Substitutions in a minibinder against a Desemzia DUF6978 family protein

The surface covered by the binder was a stretch of β-strands and adjoining loops on a DUF6978 family protein from Desemzia, where exposed hydrophobic side chains lay among polar and charged ones. The starting design, 63 residues long, met it mainly through its second and third helices. All structures and changes in binding described here were computed, not measured.

Target sequence: MELLLTDVEAHDLIKLLKNIVKKHRKIITYPTNGIILVKSFSDDQRKFELMYFLTETKKTFQFLDKTTNLTLLRINLNNGFHKNANGERIRGNRINIFSEEEFILKNDGHTHTKSYPLPYRSITNTTDVFVILQNILEYANIQNKEMIQLTVQDGFDI

Starting binder sequence: MKSEKEKELLEEVKKMSPSQKKLLLAVMESVREENGNSSSGVIFTEKMLEELLYNAKTFSKNQ

Here is the predicted structure of the unmutated complex.
């Protein structure tokens, strides 16, 4: 694939002021998934998807730019690992962030994120779906958080 | 090597949008990486395949 974003562009997209497009209401029972539609306030009202794919033991959240279909960030909450191009293994709860360098060095035609352990900046080390979701909304500068109404039925926590 | 459930999962992936495919494939890779580092029991279990397949089916239809 061709990498259609630079690191600067991806960073700018993550930091754009954004809104949730429509109310997202869901009762979380594992396994489950969802897509939250997000749009920037800026000029082109650029579109994004905040997606989640959840099982009892593994939780994945992905924030994706719809124009390029490239992942800006992804959070994995599991016992796995990711091997960065520099050979470092990032085990456990982790965030993967868009990286041009990782795309070039991995040279597998699809990997374009570098992994970092949680906590990472404002993203805490937690498996609580509500907490991690709030961390992502803040990190990606997504405002109208009240548009998301999630209820975790089994009371999952760490 | 592929089980019937793995084949069914791949068929569900074909129905997904590009963004949905990207997420599901990342989930599957994460599961494989976890299993590659452990010889004890947390590897493509029947339960994990069932959960992945259920999510894939609902993901492609509801989204």
């Amino acid at each position: 694939m061709e990498l259609l974003l630079t690191d600067v562009e991806a960073h700018d997209l993550i930091k754009l002021l954004k809104n949730i497009v429509k109310k997202h209401r869901k009762i979380i029972t594992y396994p489950t998934n969802g897509i939250i539609l997000v749009k920037s306030f800026s000029d082109d009202q650029r579109k994004f998807e905040l997606m989640y794919f959840l099982t009892e033991t593994k939780k994945t959240f992905q924030f994706l730019d719809k124009t390029t279909n490239l992942t800006l960030l992804r959070i994995n909450l599991n016992n796995g690992f990711h091997k960065n191009a520099n050979g470092e293994r990032i085990r456990g709860n982790r965030i993967n962030i868009f990286s041009e360098e990782e795309f070039i060095l991995k040279n597998d035609g699809h990997t374009h994120t570098k992994s970092y352990p949680l906590p990472y900046r404002s993203i805490t080390n937690t498996t609580d779906v509500f907490v991690i979701l709030q961390n992502i909304l803040e990190y990606a500068n997504i405002q109208n958080k009240e548009m998301i109404q999630l209820t975790v039925q089994d009371g999952f926590d760490i | 090597m592929k089980s019937e459930k793995e084949k069914e999962l791949l068929e569900e992936v074909k129905k997904m949008s590009p963004s949905q495919k990207k997420l599901l494939l990342a989930v599957m890779e994460s599961v494989r990486e976890e299993n590659g580092n452990s010889s004890s029991g947390v590897i493509f279990t029947e339960k994990m395949l069932e959960e992945l397949l259920y999510n894939a089916k609902t993901f492609s239809k509801n989204q």

1. The first candidate, E33Q, removed the charge from a glutamate in the binder's second helix that lay against target Phe81. The predicted verdict was that binding worsened. No reliable pose emerged, but since glutamine is nearly the size of glutamate, the charge may have mattered.

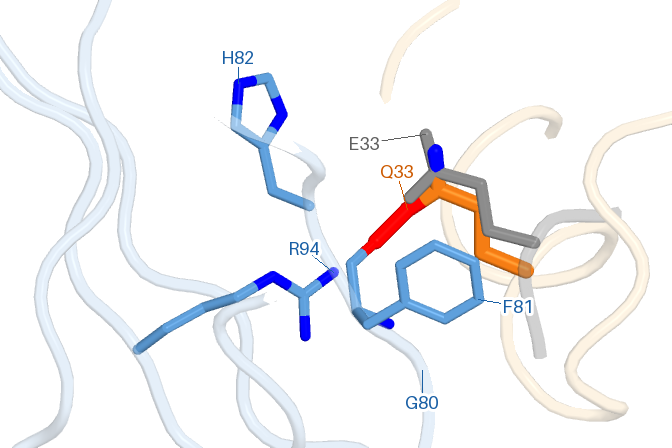
E33Q near target Phe81, His82 and Arg94, with the old side chain in gray, the new one in orange and target residues in blue. The close-ups each come from a single predicted structure, whose polar contacts are dashed; a bond that most other predictions lack is treated as absent in the text.

2. Q20L replaced a second-helix glutamine that only grazed target Ile35. The model expected binding to fall. Leucine might seem a natural partner for isoleucine, but the candidate could not be placed with confidence, and the loss went unexplained.

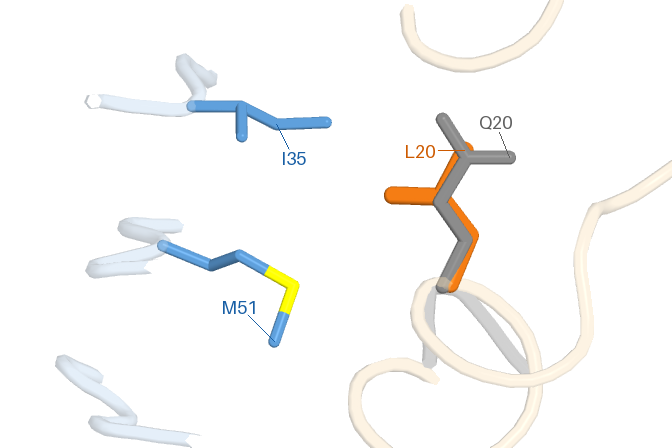
Q20L beside target Ile35 and Met51.

3. E34K/N55Y/Q63E changed binder Glu34, which formed a salt bridge with target Lys58 and touched Gly80; binder Asn55, which met target Pro31 and Phe53 and made a backbone hydrogen bond with Asn33; and the unengaged terminal Gln63. What this produced in the model was much weaker binding, with no dependable pose. Lysine facing lysine could have been repulsive, although the substitutions were not separated.

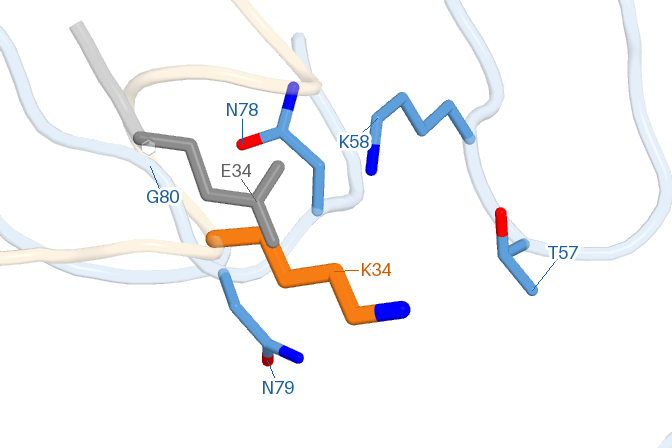
E34K near target Lys58, Asn78 and Gly80, overlaid on the earlier design's pose.

4. E33D shortened the binder glutamate resting on target Phe81 while keeping its charge. As a variant of the starting design, it was predicted to be a weaker binder, and its placement was uncertain. Together with E33Q, this suggested that the position needed both reach and charge.

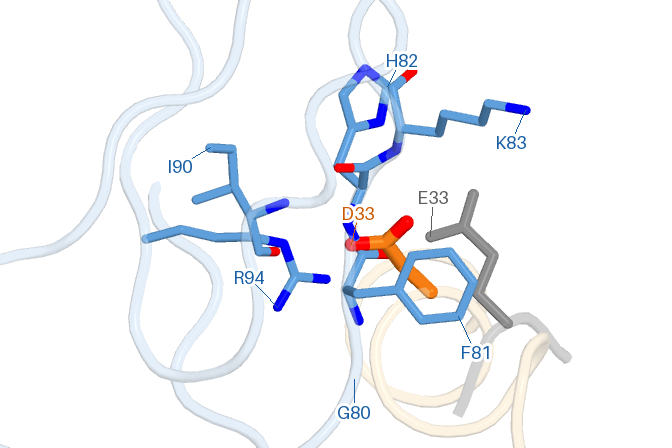
E33D near target Phe81, His82 and Arg94, overlaid on the earlier design's pose.

5. P18I replaced a proline in the binder's second helix that had no lasting target contact. The candidate's predicted engagement with the target faded, and no trustworthy pose was found. Contacts offered no explanation, though proline may have helped define the start of the helix.

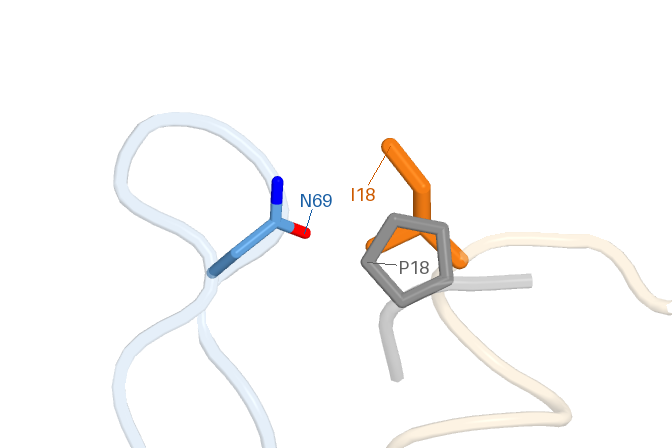
P18I with target Asn69.

6. Q20T put a short, branched side chain in place of the binder glutamine that brushed target Ile35. Were the binder to take it on, the expected result would be a loss of binding. The pose was unresolved and, as with leucine, the cause was unclear.

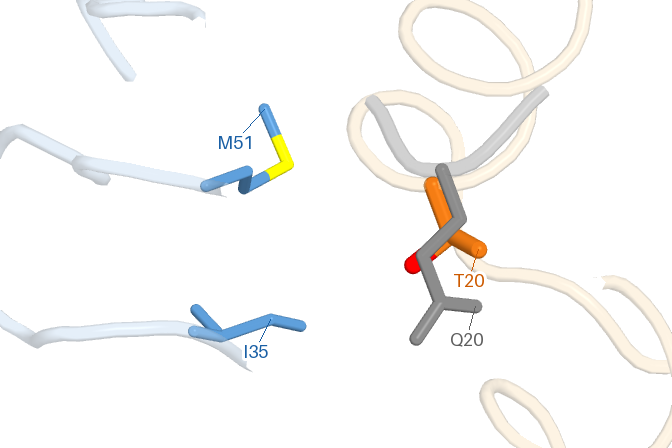
Q20T beside target Ile35 and Met51.

7. A26W/E29N/V42Q altered binder Ala26, which lightly touched target Arg74, along with Glu29 and Val42, which had no steady contacts. The computed verdict was that binding worsened sharply, leaving no credible pose. Tryptophan may have been too large for the space, but the other substitutions could have contributed.

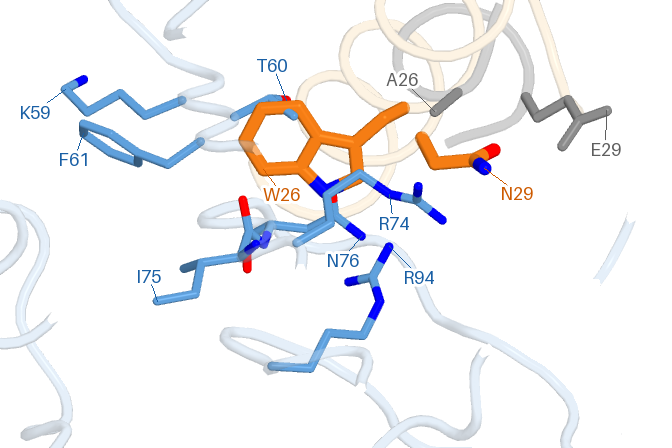
A26W/E29N near target Thr60, Arg74 and Asn76, overlaid on the earlier design's pose.

8. L23E/A26G/E34R changed binder Leu23, which lay on target Met51, Tyr52 and Phe53; Ala26, beside target Arg74; and Glu34, the partner of target Lys58. The model expected binding to fall steeply and settled on no pose. Each substitution had a plausible cost: a charge on a hydrophobic patch, a helix-weakening glycine and a reversed salt-bridge partner.

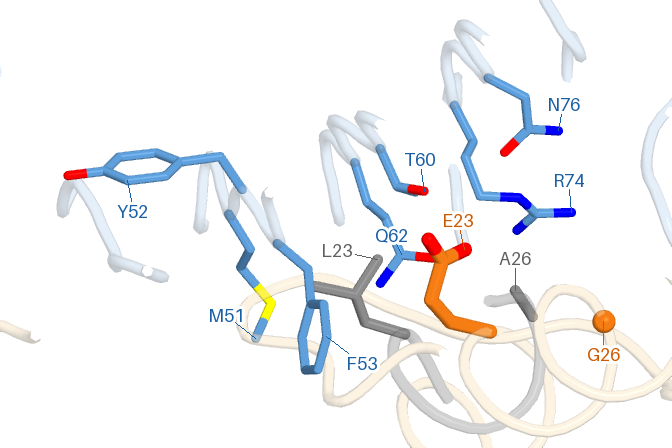
L23E/A26G near target Met51, Phe53 and Arg74, overlaid on the earlier design's pose.

9. A26R changed only the binder alanine that skimmed target Arg74. What it produced was much weaker predicted binding, without a reliable pose. Crowding or repulsion from Arg74 may have been responsible. With the tryptophan and glycine candidates, this hinted at a site suited to a small, helix-favoring residue.

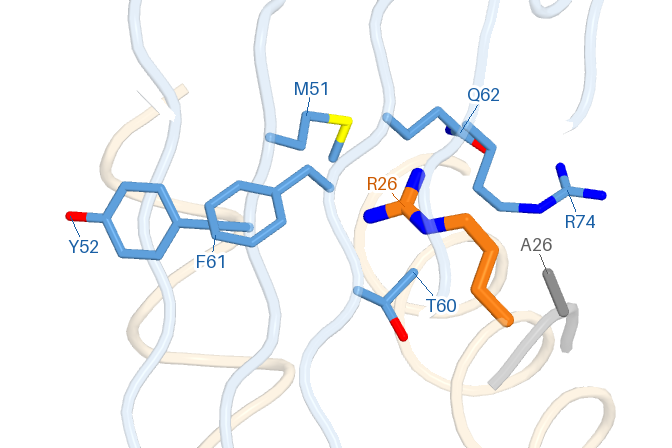
A26R near target Thr60, Gln62 and Arg74, overlaid on the earlier design's pose.

10. E33Q/K47A/A56D again neutralized the binder glutamate on target Phe81 and changed two third-helix residues that lacked steady contacts. This variant of the starting design was modelled as a weaker binder and could not be firmly placed. It resembled E33Q alone, so the additions showed no sign of compensating.

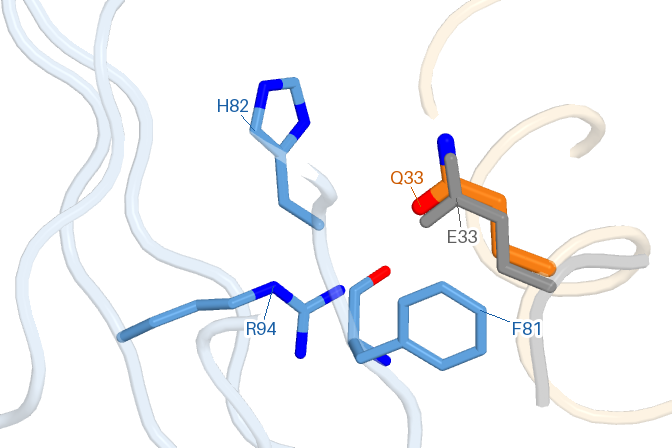
E33Q near target Phe81, His82 and Arg94.

11. N37I/S40Y/N55Y changed the binder's loop residues Asn37, which rested on target Phe81, and Ser40, which made no steady contact, together with Asn55, next to target Pro31, Asn33 and Phe53. Predicted engagement with the target intensified greatly, and this became the best design so far. Binder Tyr40 reached target Asp108 and His110, and Tyr55 lay against target Phe53 and Thr55, while Ile37 had no steady partner. Elsewhere, binder Glu29 gained a salt bridge with target Arg74, Lys22 met target Met51, and Thr58 met target Pro31. The aromatic rings probably enlarged the buried surface, but no substitution could be credited alone, and N55Y had also appeared in the much weaker candidate 3.

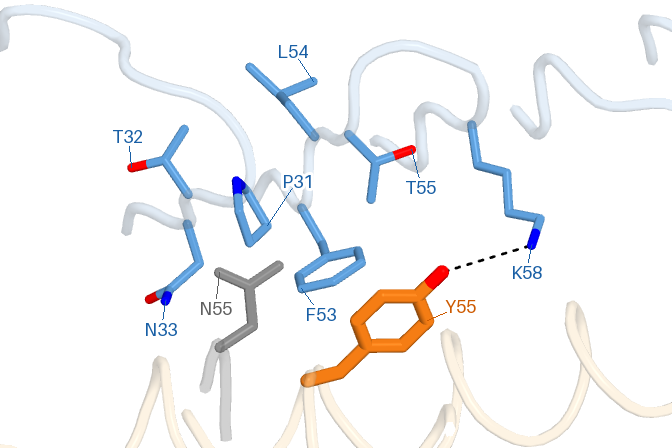
N55Y near target Pro31, Phe53 and Thr55.

12. S30D, made on this new background, replaced a binder serine that had hydrogen-bonded to target Asn78. Were the binder to adopt it, the modelled result would be a loss of binding. Aspartate bonded to target Thr60 and Asn76 instead. These bonds may not have repaid the cost of partly burying a charge among neutral groups.

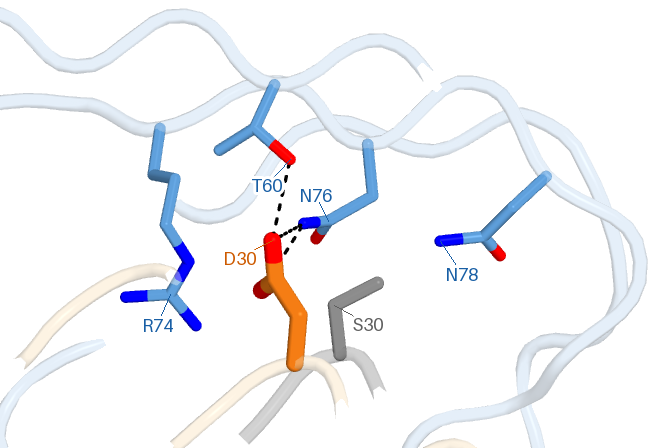
S30D among target Thr60, Asn76 and Asn78.

13. K22L replaced a binder lysine that lay along target Met51 and Leu64 and hydrogen-bonded to the backbone of Asn69. The predicted verdict was that binding improved, and the substitution was carried forward. Leucine nestled against target Leu64 and Asn69. Binder Ser38 gained a hydrogen bond to the backbone of target Lys83, while Leu23 lost contact with target Phe53. Leucine probably supplied nonpolar packing without the penalty of shielding a charge from water.

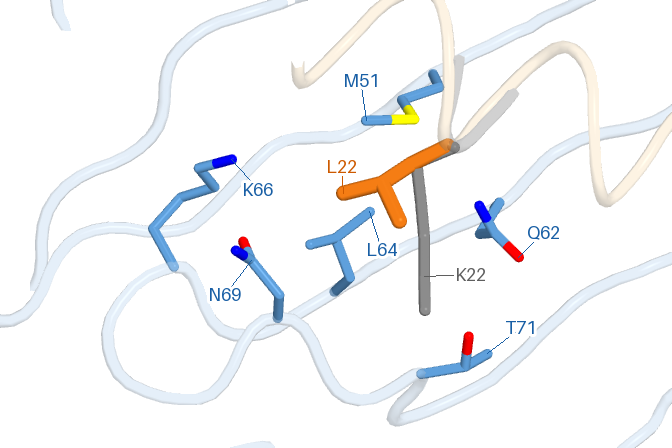
K22L near target Met51, Leu64 and Asn69.

14. I43P changed a binder loop residue with no steady target contact. The model expected binding to rise, and the candidate became the best design so far. Proline made no steady contact either, so the effect was presumably indirect, perhaps a stiffening of the loop that carried Tyr40.

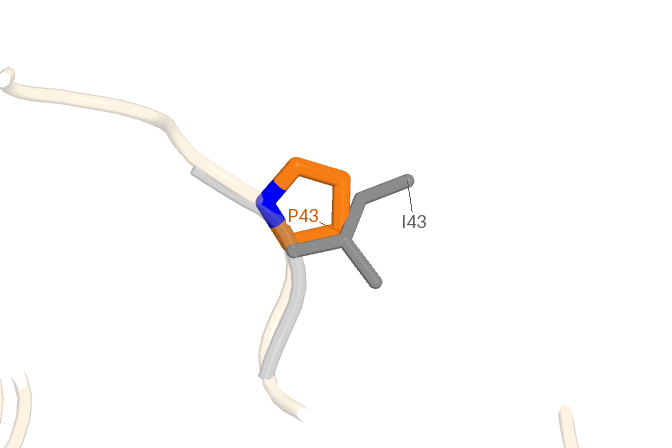
I43P, with no target residue close enough to be drawn.

15. E34F/T58L/F59H changed binder Glu34, which paired with target Lys58 and touched Asn78 and Gly80; Thr58, on target Pro31; and Phe59, on target Asn33 and Phe53. What this produced was far weaker computed binding and no convincing pose. Losing the salt bridge or weakening the aromatic packing could each have contributed. Every candidate lacking Glu34 had fared much worse, though always alongside other substitutions.

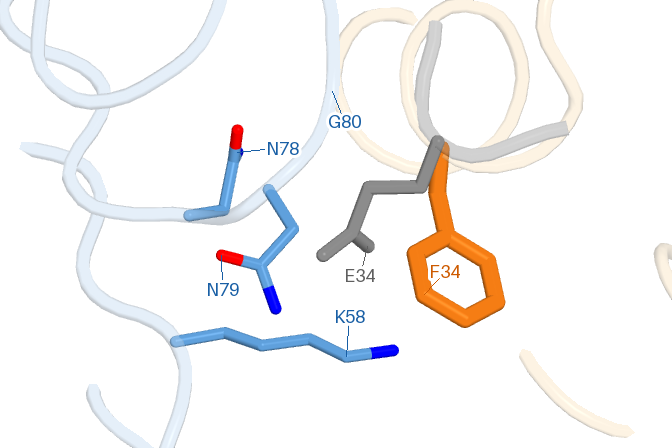
E34F near target Lys58, Asn78 and Gly80, overlaid on the earlier design's pose.

16. E33Y replaced a binder glutamate that by now lay against target Phe81 and His82, made a backbone-to-backbone hydrogen bond with Phe81, hydrogen-bonded to His82 and formed a salt bridge with Arg94. As a variant of the best design so far, it was predicted to be a much weaker binder. Tyrosine kept the packing but none of the polar bonds. The binder also lost the contacts of Leu23 with target Asn33, Ser38 with target Lys83, and Tyr40 with target Asp108. Glutamate thus appeared to anchor the region through a carboxylate at the right distance, consistent with E33Q and E33D.

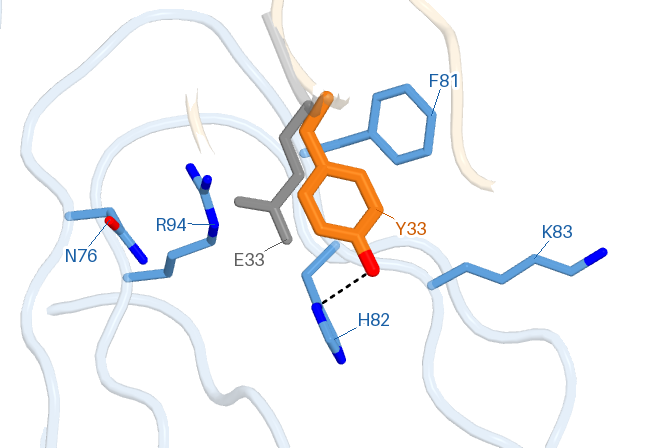
E33Y near target Phe81, His82 and Arg94.

17. Q20L was tested again, now on the best design so far, where binder Gln20 still only grazed target Ile35. Predicted engagement remained about steady, and the substitution was not kept. Leucine settled onto Ile35, but binder Leu23 lost contact with target Asn33, possibly offsetting the gain. The contrast with candidate 2 suggested that the effect depended on the rest of the binder.

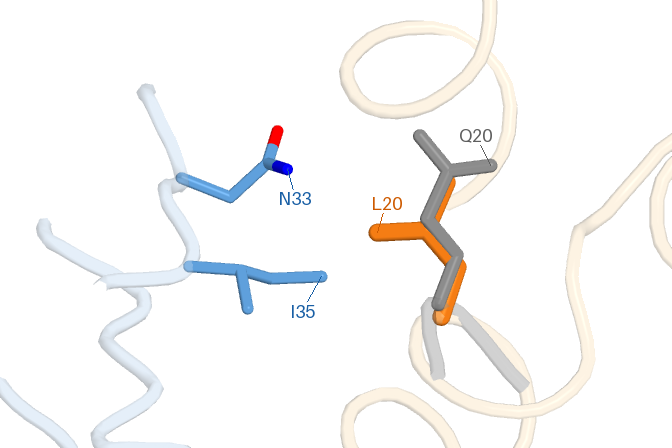
Q20L near target Asn33 and Ile35.

18. E51A removed a third-helix binder glutamate that formed a salt bridge with target Lys58. Were the binder to take it on, the expected result would be essentially no change in binding, and Glu51 was retained. Alanine made no steady contact, and binder Glu34 slipped off target Gly80. The bridge was probably dispensable because Glu34 still paired with the same lysine.

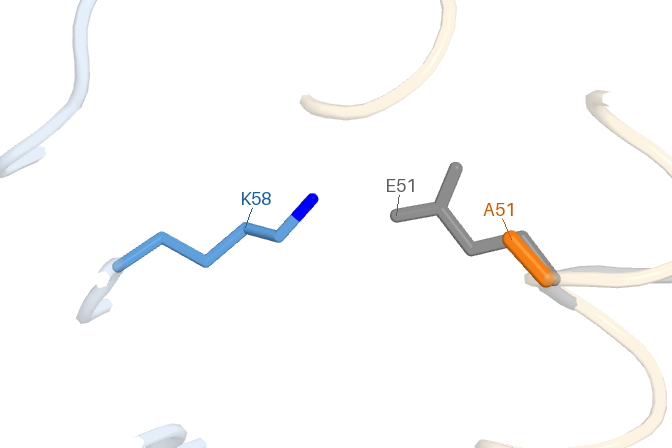
E51A with target Lys58.

19. S30N/E33H/I37W changed binder Ser30, lightly touching target Thr60, Asn76 and Asn78; Glu33, bonded to target Phe81, His82 and Arg94; and Ile37, at the edge of target Phe81. The computed verdict was that binding worsened greatly, with no reliable pose. Loss of Glu33 fitted the earlier results, although added bulk at the other positions may have contributed.

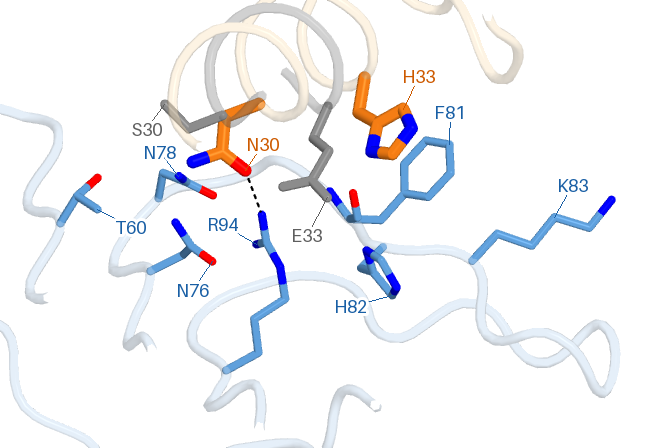
S30N/E33H near target Asn78, His82 and Arg94.

The best design overall was candidate 14, carrying K22L/N37I/S40Y/I43P/N55Y. It had a confidently modelled interface and was predicted to bind far better than the starting design.

Final binder sequence: MKSEKEKELLEEVKKMSPSQKLLLLAVMESVREENGISSYGVPFTEKMLEELLYYAKTFSKNQ

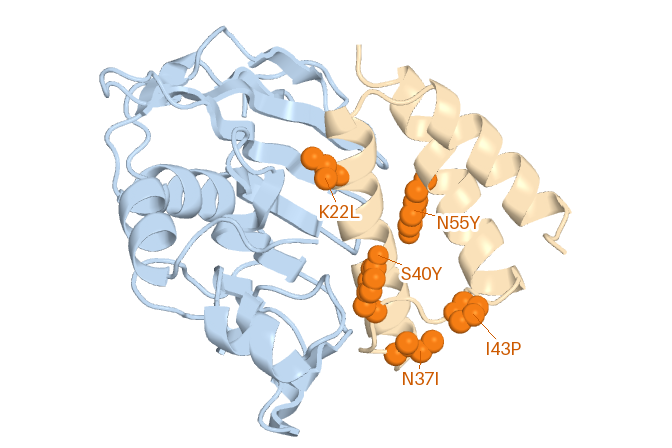
The final complex, with the target in pale blue, the binder in pale orange and the side chains that differ from the start as orange spheres.

The predictions favored a hydrophobic center bordered by well-placed acids. In the final model, binder Leu23, Val27, Tyr55 and Phe59 gathered around target Phe53, with Tyr54 and Thr58 on target Pro31, although these contacts were not tested singly. Leucine was preferred to lysine at binder position 22, against target Leu64. Binder Tyr40 extended the interface to target Asp108 and His110, and proline was favored at nearby position 43.

Among polar positions, the clearest predicted need was glutamate at binder position 33, facing target His82 and Arg94. Less direct evidence supported Glu34 against target Lys58 and Glu29 against target Arg74, while binder Ser19 hydrogen-bonded to target Glu49 and Lys66. Binder Glu51 appeared optional, and Gln20 gained nothing from replacement.

For this target, the predictions favored keeping binder Pro18 and the small residues Ala26 and Ser30. They argued against shortening or neutralizing Glu33, placing an acid at position 30 and, more tentatively, charging the hydrophobic center or setting bulky or positive side chains opposite target Arg74 and Lys58.